The target is cytochrome c from Tetrahymena pyriformis.

Target sequence: GPKEPEVTVPEGDASAGRDIFDSQCSACHAIEGDSTAAPVLGGVIGRKAGQEKFAYSKGMKGSGITWNEKHLFVFLKNPSKHVPGTKMAFAGLPADKDRADLIAYLKSV

Starting minibinder sequence: SIERERREIREELEEIRRRLRELPEGDEEGYDELFRRLMRADERLAPYGREFMDLHRFRNEILREMIRIAERRGRPPFPDN

This is the structural model for those sequences.
């Protein structure tokens, strides 16, 4: 797959990450069950980007990314800059702690 | 000021929601414009993740409402940027 980003993901607080998920992600994503406007995020670690049934950008489908915490950490800061043309309706999480917290939550579910 | 920014974003979100609820059936251009306004509001909110958590929840609720409208119309919820 593509090169892992050269970053260190800080330790995150899954409880705080749940609040971020509920307030900023849950309109489009569910943790489990049937799809909403975007892929289920339970089990996202290890999943190849752009392989679900949703309308993905050409950049996402062609990225070759297999999601891990480092890829998510970079992606979530500014999704449209990391994968230009992404269909994800989300401006990003500029704070390191917020991204680490959300990633910790996503790993826990 | 941070309080002025909070007030301005809240007012924009309230306006977006009001117009969304008044949106005529089949008004695709109106839908797309309101979506773009919501994304611009999201960009203004992004630096204030924790400070404006209530406004993030409000934006999230508006986005959920837009997705439900798109589903009823049989269209994709996210217009091209």
């Amino acid at each position: 797959g593509p090169k892992e980003p050269e970053v260190t993901v800080p330790e995150g607080d899954a409880s705080a990450g749940r609040d971020i998920f509920d307030s900023q992600c849950s309109a489009c994503h569910a943790i489990e069950g049937d799809s909403t406007a975007a892929p289920v995020l339970g089990g996202v670690i290890g999943r190849k980007a752009g392989q679900e049934k949703f309308a993905y950008s050409k950049g996402m489908k062609g990225s070759g990314i297999t999601w891990n915490e480092k890829h998510l950490f970079v992606f979530l800061k500014n999704p449209s800059k990391h994968v230009p043309g992404t269909k994800m309706a989300f401006a990003g999480l500029p704070a390191d702690k917020d991204r680490a917290d959300l990633i910790a939550y996503l790993k826990s579910v | 000021s941070i309080e002025r920014e909070r007030r301005e974003i809240r007012e924009e979100l309230e306006e977006i929601r009001r117009r969304l609820r008044e949106l005529p059936e089949g008004d695709e251009e109106g839908y797309d414009e309101l979506f773009r306004r919501l994304m611009r509001a999201d960009e203004r909110l992004a630096p204030y993740g924790r400070e404006f958590m209530d406004l993030h929840r409000f934006r999230n609720e508006i986005l959920r409402e837009m997705i439900r409208i798109a589903e009823r119309r049989g269209r994709p919820p996210f217009p091209d940027n």

Every structure and every effect on binding described here is a computed prediction rather than a measurement.

## Candidate 1

Q: What does M39->F/D80->N do to the starting binder?

A: It is predicted to stabilize the complex and becomes the parent. On the binder's second helix, F39 keeps methionine's contacts with target A89 and F90 and also reaches A91. In the binder's tail, N80 gives up the salt bridge to target K87. The aromatic ring may cover the nonpolar loop better, though either edit could be responsible.

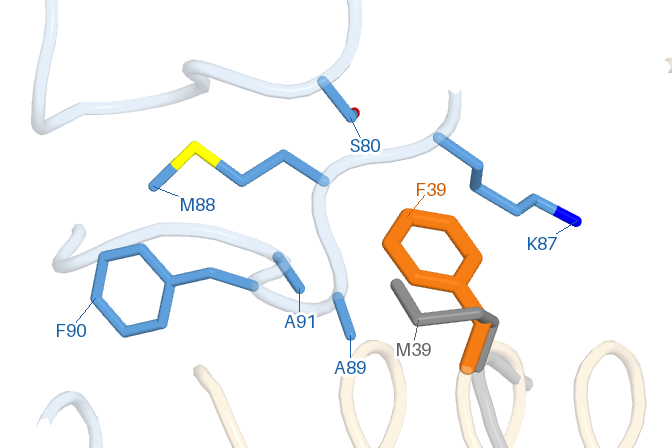
M39->F near target K87, M88, A89, F90 and A91, with the old side chain gray, the new one orange and target residues blue. Here and below, any dashes link polar atoms that lie close in one sampled model; only those that persist from model to model count as bonds in the text.

## Candidate 2

Q: How does R50->H/L63->M, on the third helix, fare?

A: The predicted effect is neutral, so the parent stays. Arginine's salt bridges to target D98 and D101 give way to a histidine hydrogen bond with D98. Binder M63 touches target A27 but loses C28. Removing a positive charge near target K97 may offset these losses.

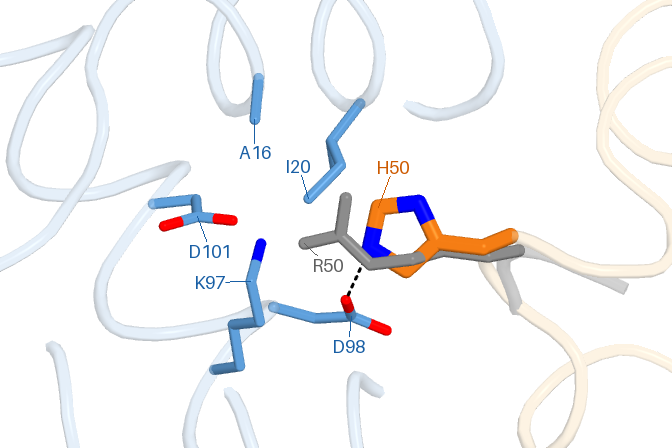
R50->H near target K97, D98 and D101.

## Candidate 3

Q: What follows from F35->Q/F39->L on the second helix?

A: A predicted loss, and neither edit is kept. Polar Q35 lacks phenylalanine's contact with target A89, while L39 meets target A89 and F90 but falls short of A91. This loop seems to prefer broad nonpolar side chains.

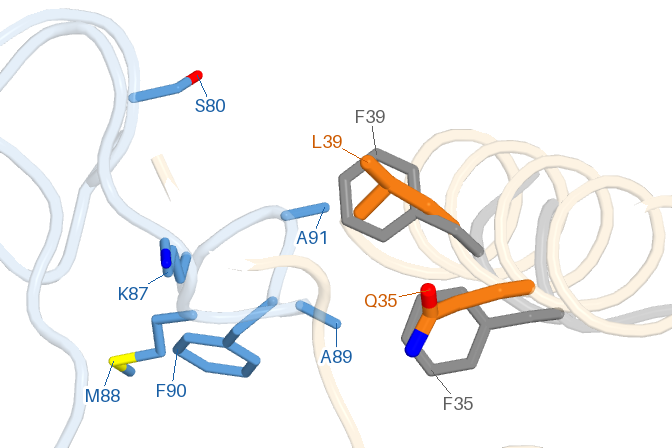
F35->Q/F39->L beside target A89, F90 and A91.

## Candidate 4

Q: What about E28->D/E43->M/E71->Q?

A: The set is expected to help and becomes the parent. On the second helix, M43 lies against target A91 as glutamate did, plausibly a better match for alanine's methyl group. Binder position 28 still has no lasting contact, position 71 still only grazes target T36, and binder F39 loses target A91. No edit can be credited alone.

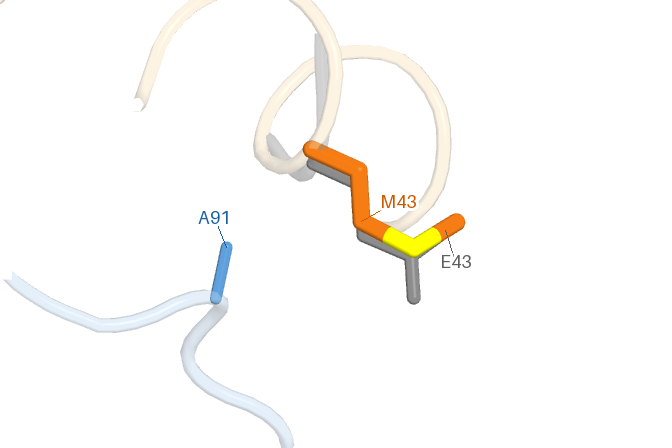
E43->M next to target A91.

## Candidate 5

Q: How does E22->A/F58->E/R68->E compare with the parent?

A: It is predicted to be tolerated, with no clear change, and the parent stays. These positions on the first and third helices hold no steady target contact before or after, which may be why such different side chains are accepted.

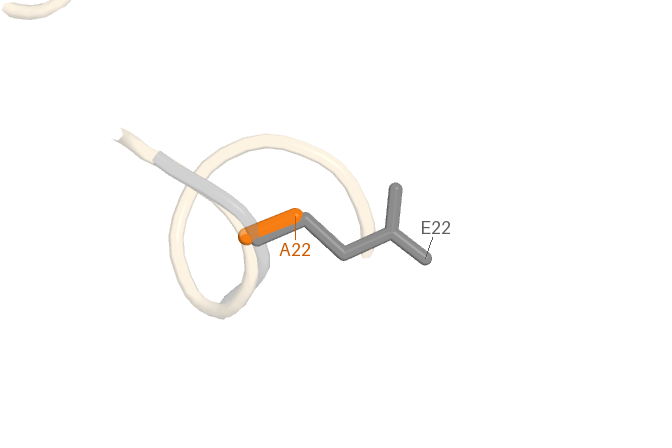
E22->A, with no target residue near enough to draw.

## Candidate 6

Q: What happens with E22->A/L45->I?

A: The predicted effect is negligible, and the parent is retained. Neither position engages the target with its old or new side chain. On the second helix, isoleucine preserves leucine's size and nonpolar character, probably disturbing little.

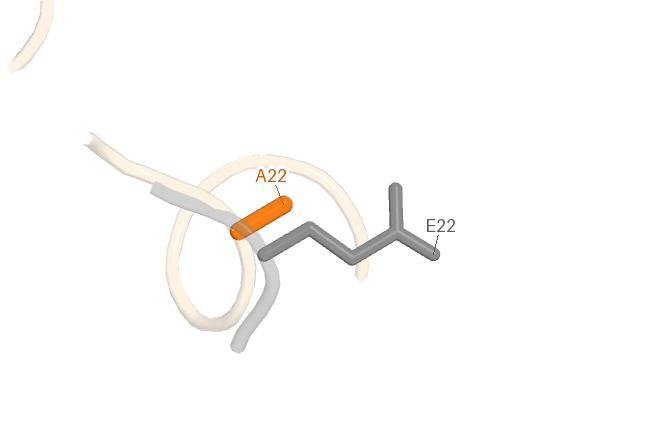
E22->A, too far from the target for any of its residues to appear.

## Candidate 7

Q: What is the effect of F39->M/M53->Q/N80->D?

A: It is predicted to destabilize the complex and is dropped. Binder M39 still touches target A89 and F90, and position 53 still only brushes target D19 and S23. Binder D80 regains the salt bridge to target K87 and adds a backbone hydrogen bond. The contacts do not explain the loss, though it is consistent with undoing the first candidate's edits.

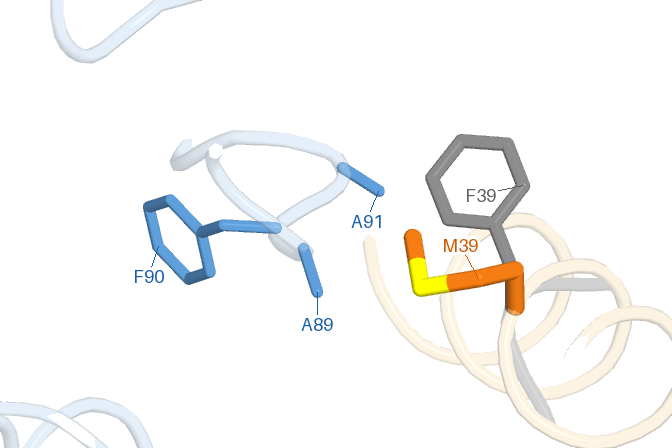
F39->M beside target A89, F90 and A91.

## Candidate 8

Q: Where does F39->L/N60->S/P79->N lead?

A: To a large predicted loss, so the parent stays. On the third helix, N60 hydrogen-bonds to target S26 and the backbone of D22 and A27, whereas the shorter serine bonds only to the backbone of target S23. Binder L39 loses target F90, and tail residue N79 makes only glancing contacts. Binder I67 and F78 also lose target C28. Dismantling the asparagine's network is a likely contributor, though it is not tested alone.

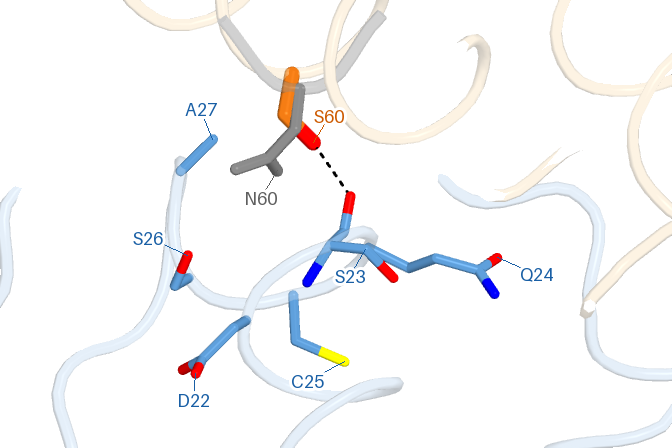
N60->S facing target D22 through A27.

## Candidate 9

Q: What does E51->R/E61->D do on the third helix?

A: The predicted effect is slightly positive, and this becomes the parent. One edit reverses a charge and the other shortens an acidic side chain. Neither position has a steady target contact before or after, so the contacts leave the gain unexplained.

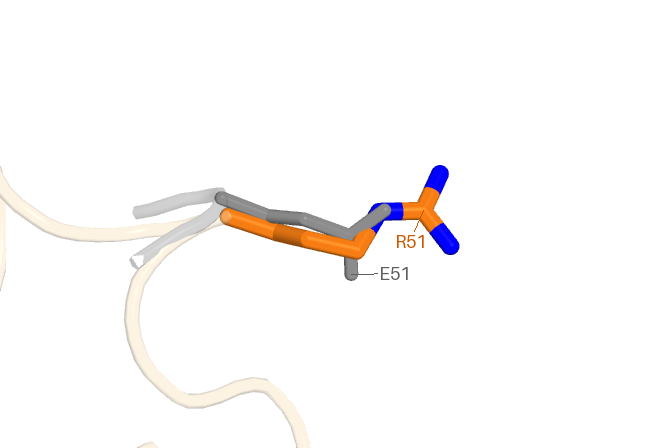
E51->R, with no target residue within drawing range.

## Candidate 10

Q: How does M43->E/R59->K/D61->E turn out?

A: It is expected to hurt slightly and is not kept. Binder E43 puts a charge back against nonpolar target A91. On the third helix, K59 hydrogen-bonds to the backbone of target A89, where arginine bonded to that of Q24, and binder E61 stays clear of the target. Binder N60 also loses its hold on target A27. Any of these shifts could contribute.

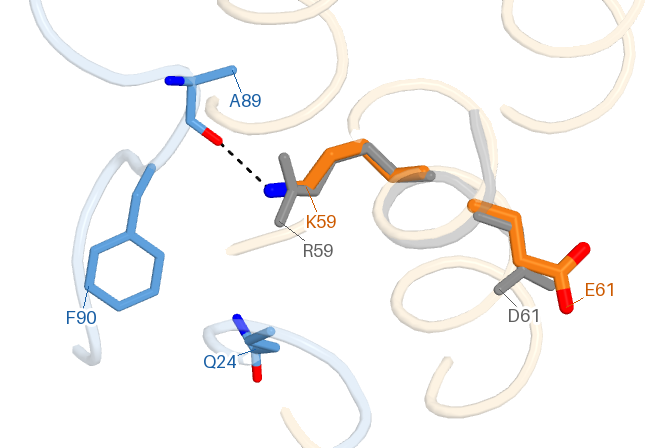
R59->K/D61->E with target Q24, A89 and F90.

## Candidate 11

Q: What comes of R50->K/I67->W/Q71->L, all on the third helix?

A: It is predicted to be severely damaging and is discarded. Binder K50 retains the salt bridges to target D98 and D101 and adds contact with I20, while position 71 still skims target T36. Binder W67 keeps target A37 but trades C28 for a hydrogen bond and packing with T36. Binder F78 loses target C28 and A37. The bulky tryptophan may disrupt this nonpolar cluster, although its effect is not isolated.

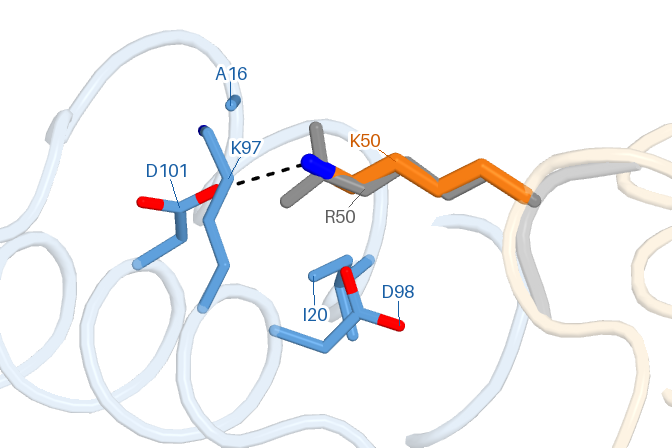
R50->K near target I20, K97, D98 and D101.

## Candidate 12

Q: What does F39->M/N60->H bring?

A: The predicted effect is negative, and the parent remains. Binder M39 keeps target A89 and F90. Binder H60 hydrogen-bonds to the backbone of target C25, S26 and A27 but lacks asparagine's bond to D22. Elsewhere, binder M43 loses target A91 and binder L63 loses target C28. Histidine's ring may alter how the helix sits, or the missing phenylalanine may be the cost.

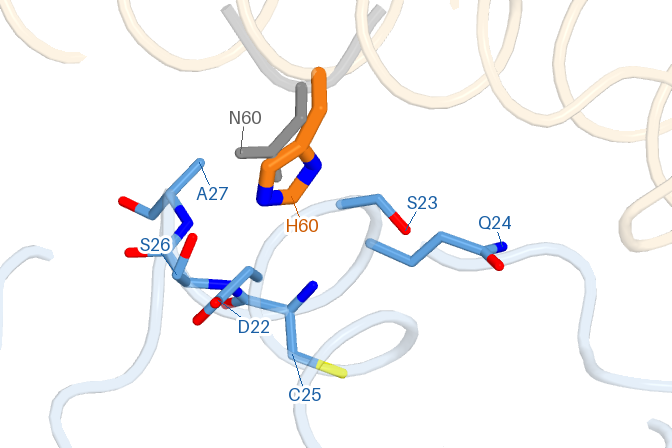
N60->H facing target D22 through A27.

## Candidate 13

Q: What about P76->H/N81->D in the binder's tail?

A: It is expected neither to help nor to hurt, so the parent stays. Binder H76 gains a contact with target A55 that proline lacked, while position 81 remains unengaged. The added contact seems to count for little.

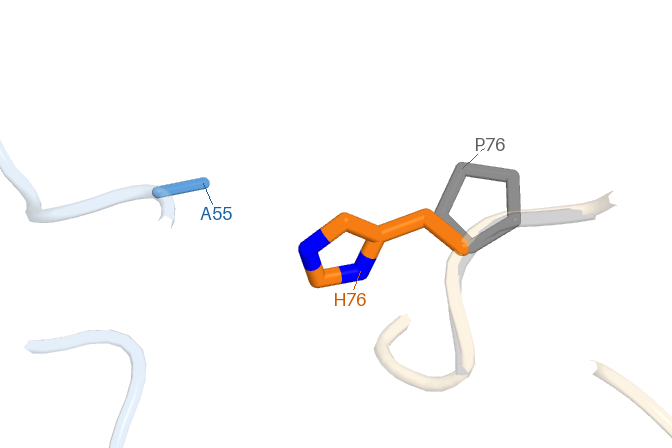
P76->H next to target A55.

## Candidate 14

Q: How does F39->L/Q71->T compare?

A: It gives a slight predicted loss and is set aside. Binder L39 keeps target A89 but loses F90, and binder T71 gives up a faint touch on target T36. Reduced coverage of the nonpolar loop is a plausible cause, though the edits are not separated.

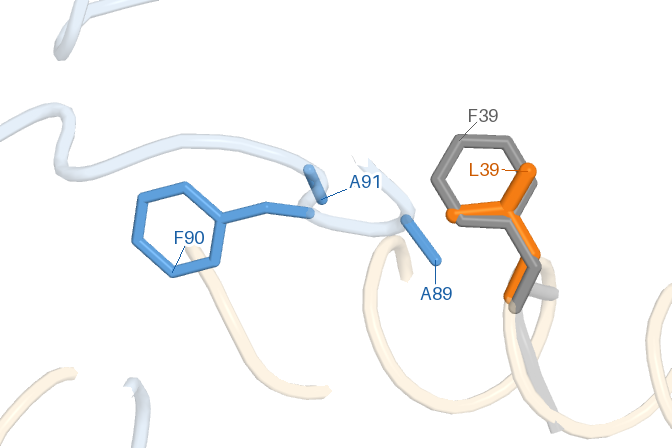
F39->L beside target A89, F90 and A91.

## The resulting design

The best design is candidate 9, carrying E28->D/M39->F/E43->M/E51->R/E61->D/E71->Q/D80->N. It shows a large predicted gain over the start, with moderate confidence in the modelled interface.

Final sequence: SIERERREIREELEEIRRRLRELPEGDDEGYDELFRRLFRADMRLAPYGRRFMDLHRFRNDILREMIRIAQRRGRPPFPNN

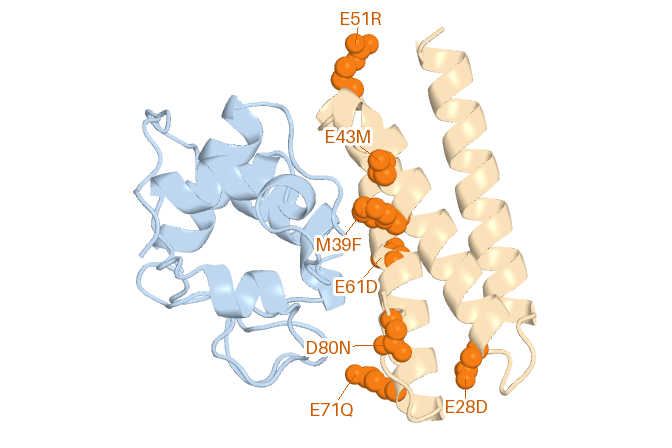
The final complex, with the target pale blue, the binder pale orange and side chains that differ from the start as orange spheres.

## What this target wants

Because edits always come in groups, preferences at single positions are inferences. The predictions favor nonpolar coverage of target A89, F90 and A91 by binder F35, F39 and M43. Alongside them, binder D42 bonds to the backbone of target A91, and binder A46 rests on target P94. Every candidate replacing binder F39 with leucine or methionine shows a predicted loss.

Along target D22 to C28, the predictions favor a compact hydrogen-bonding asparagine at binder position 60, flanked by H56, R57, R59 and R64. Nonpolar binder L63, I67 and F78 together cover target A27, C28 and A37. Binder R50 pairs with target D98 and D101, although a candidate with histidine there is tolerated.

The predictions disfavor candidates with glutamine at binder position 35, serine or histidine at 60, or tryptophan at 67, and lean against glutamate at 43. They favor preserving the nonpolar contacts and the asparagine's network over adding a tail salt bridge to target K87.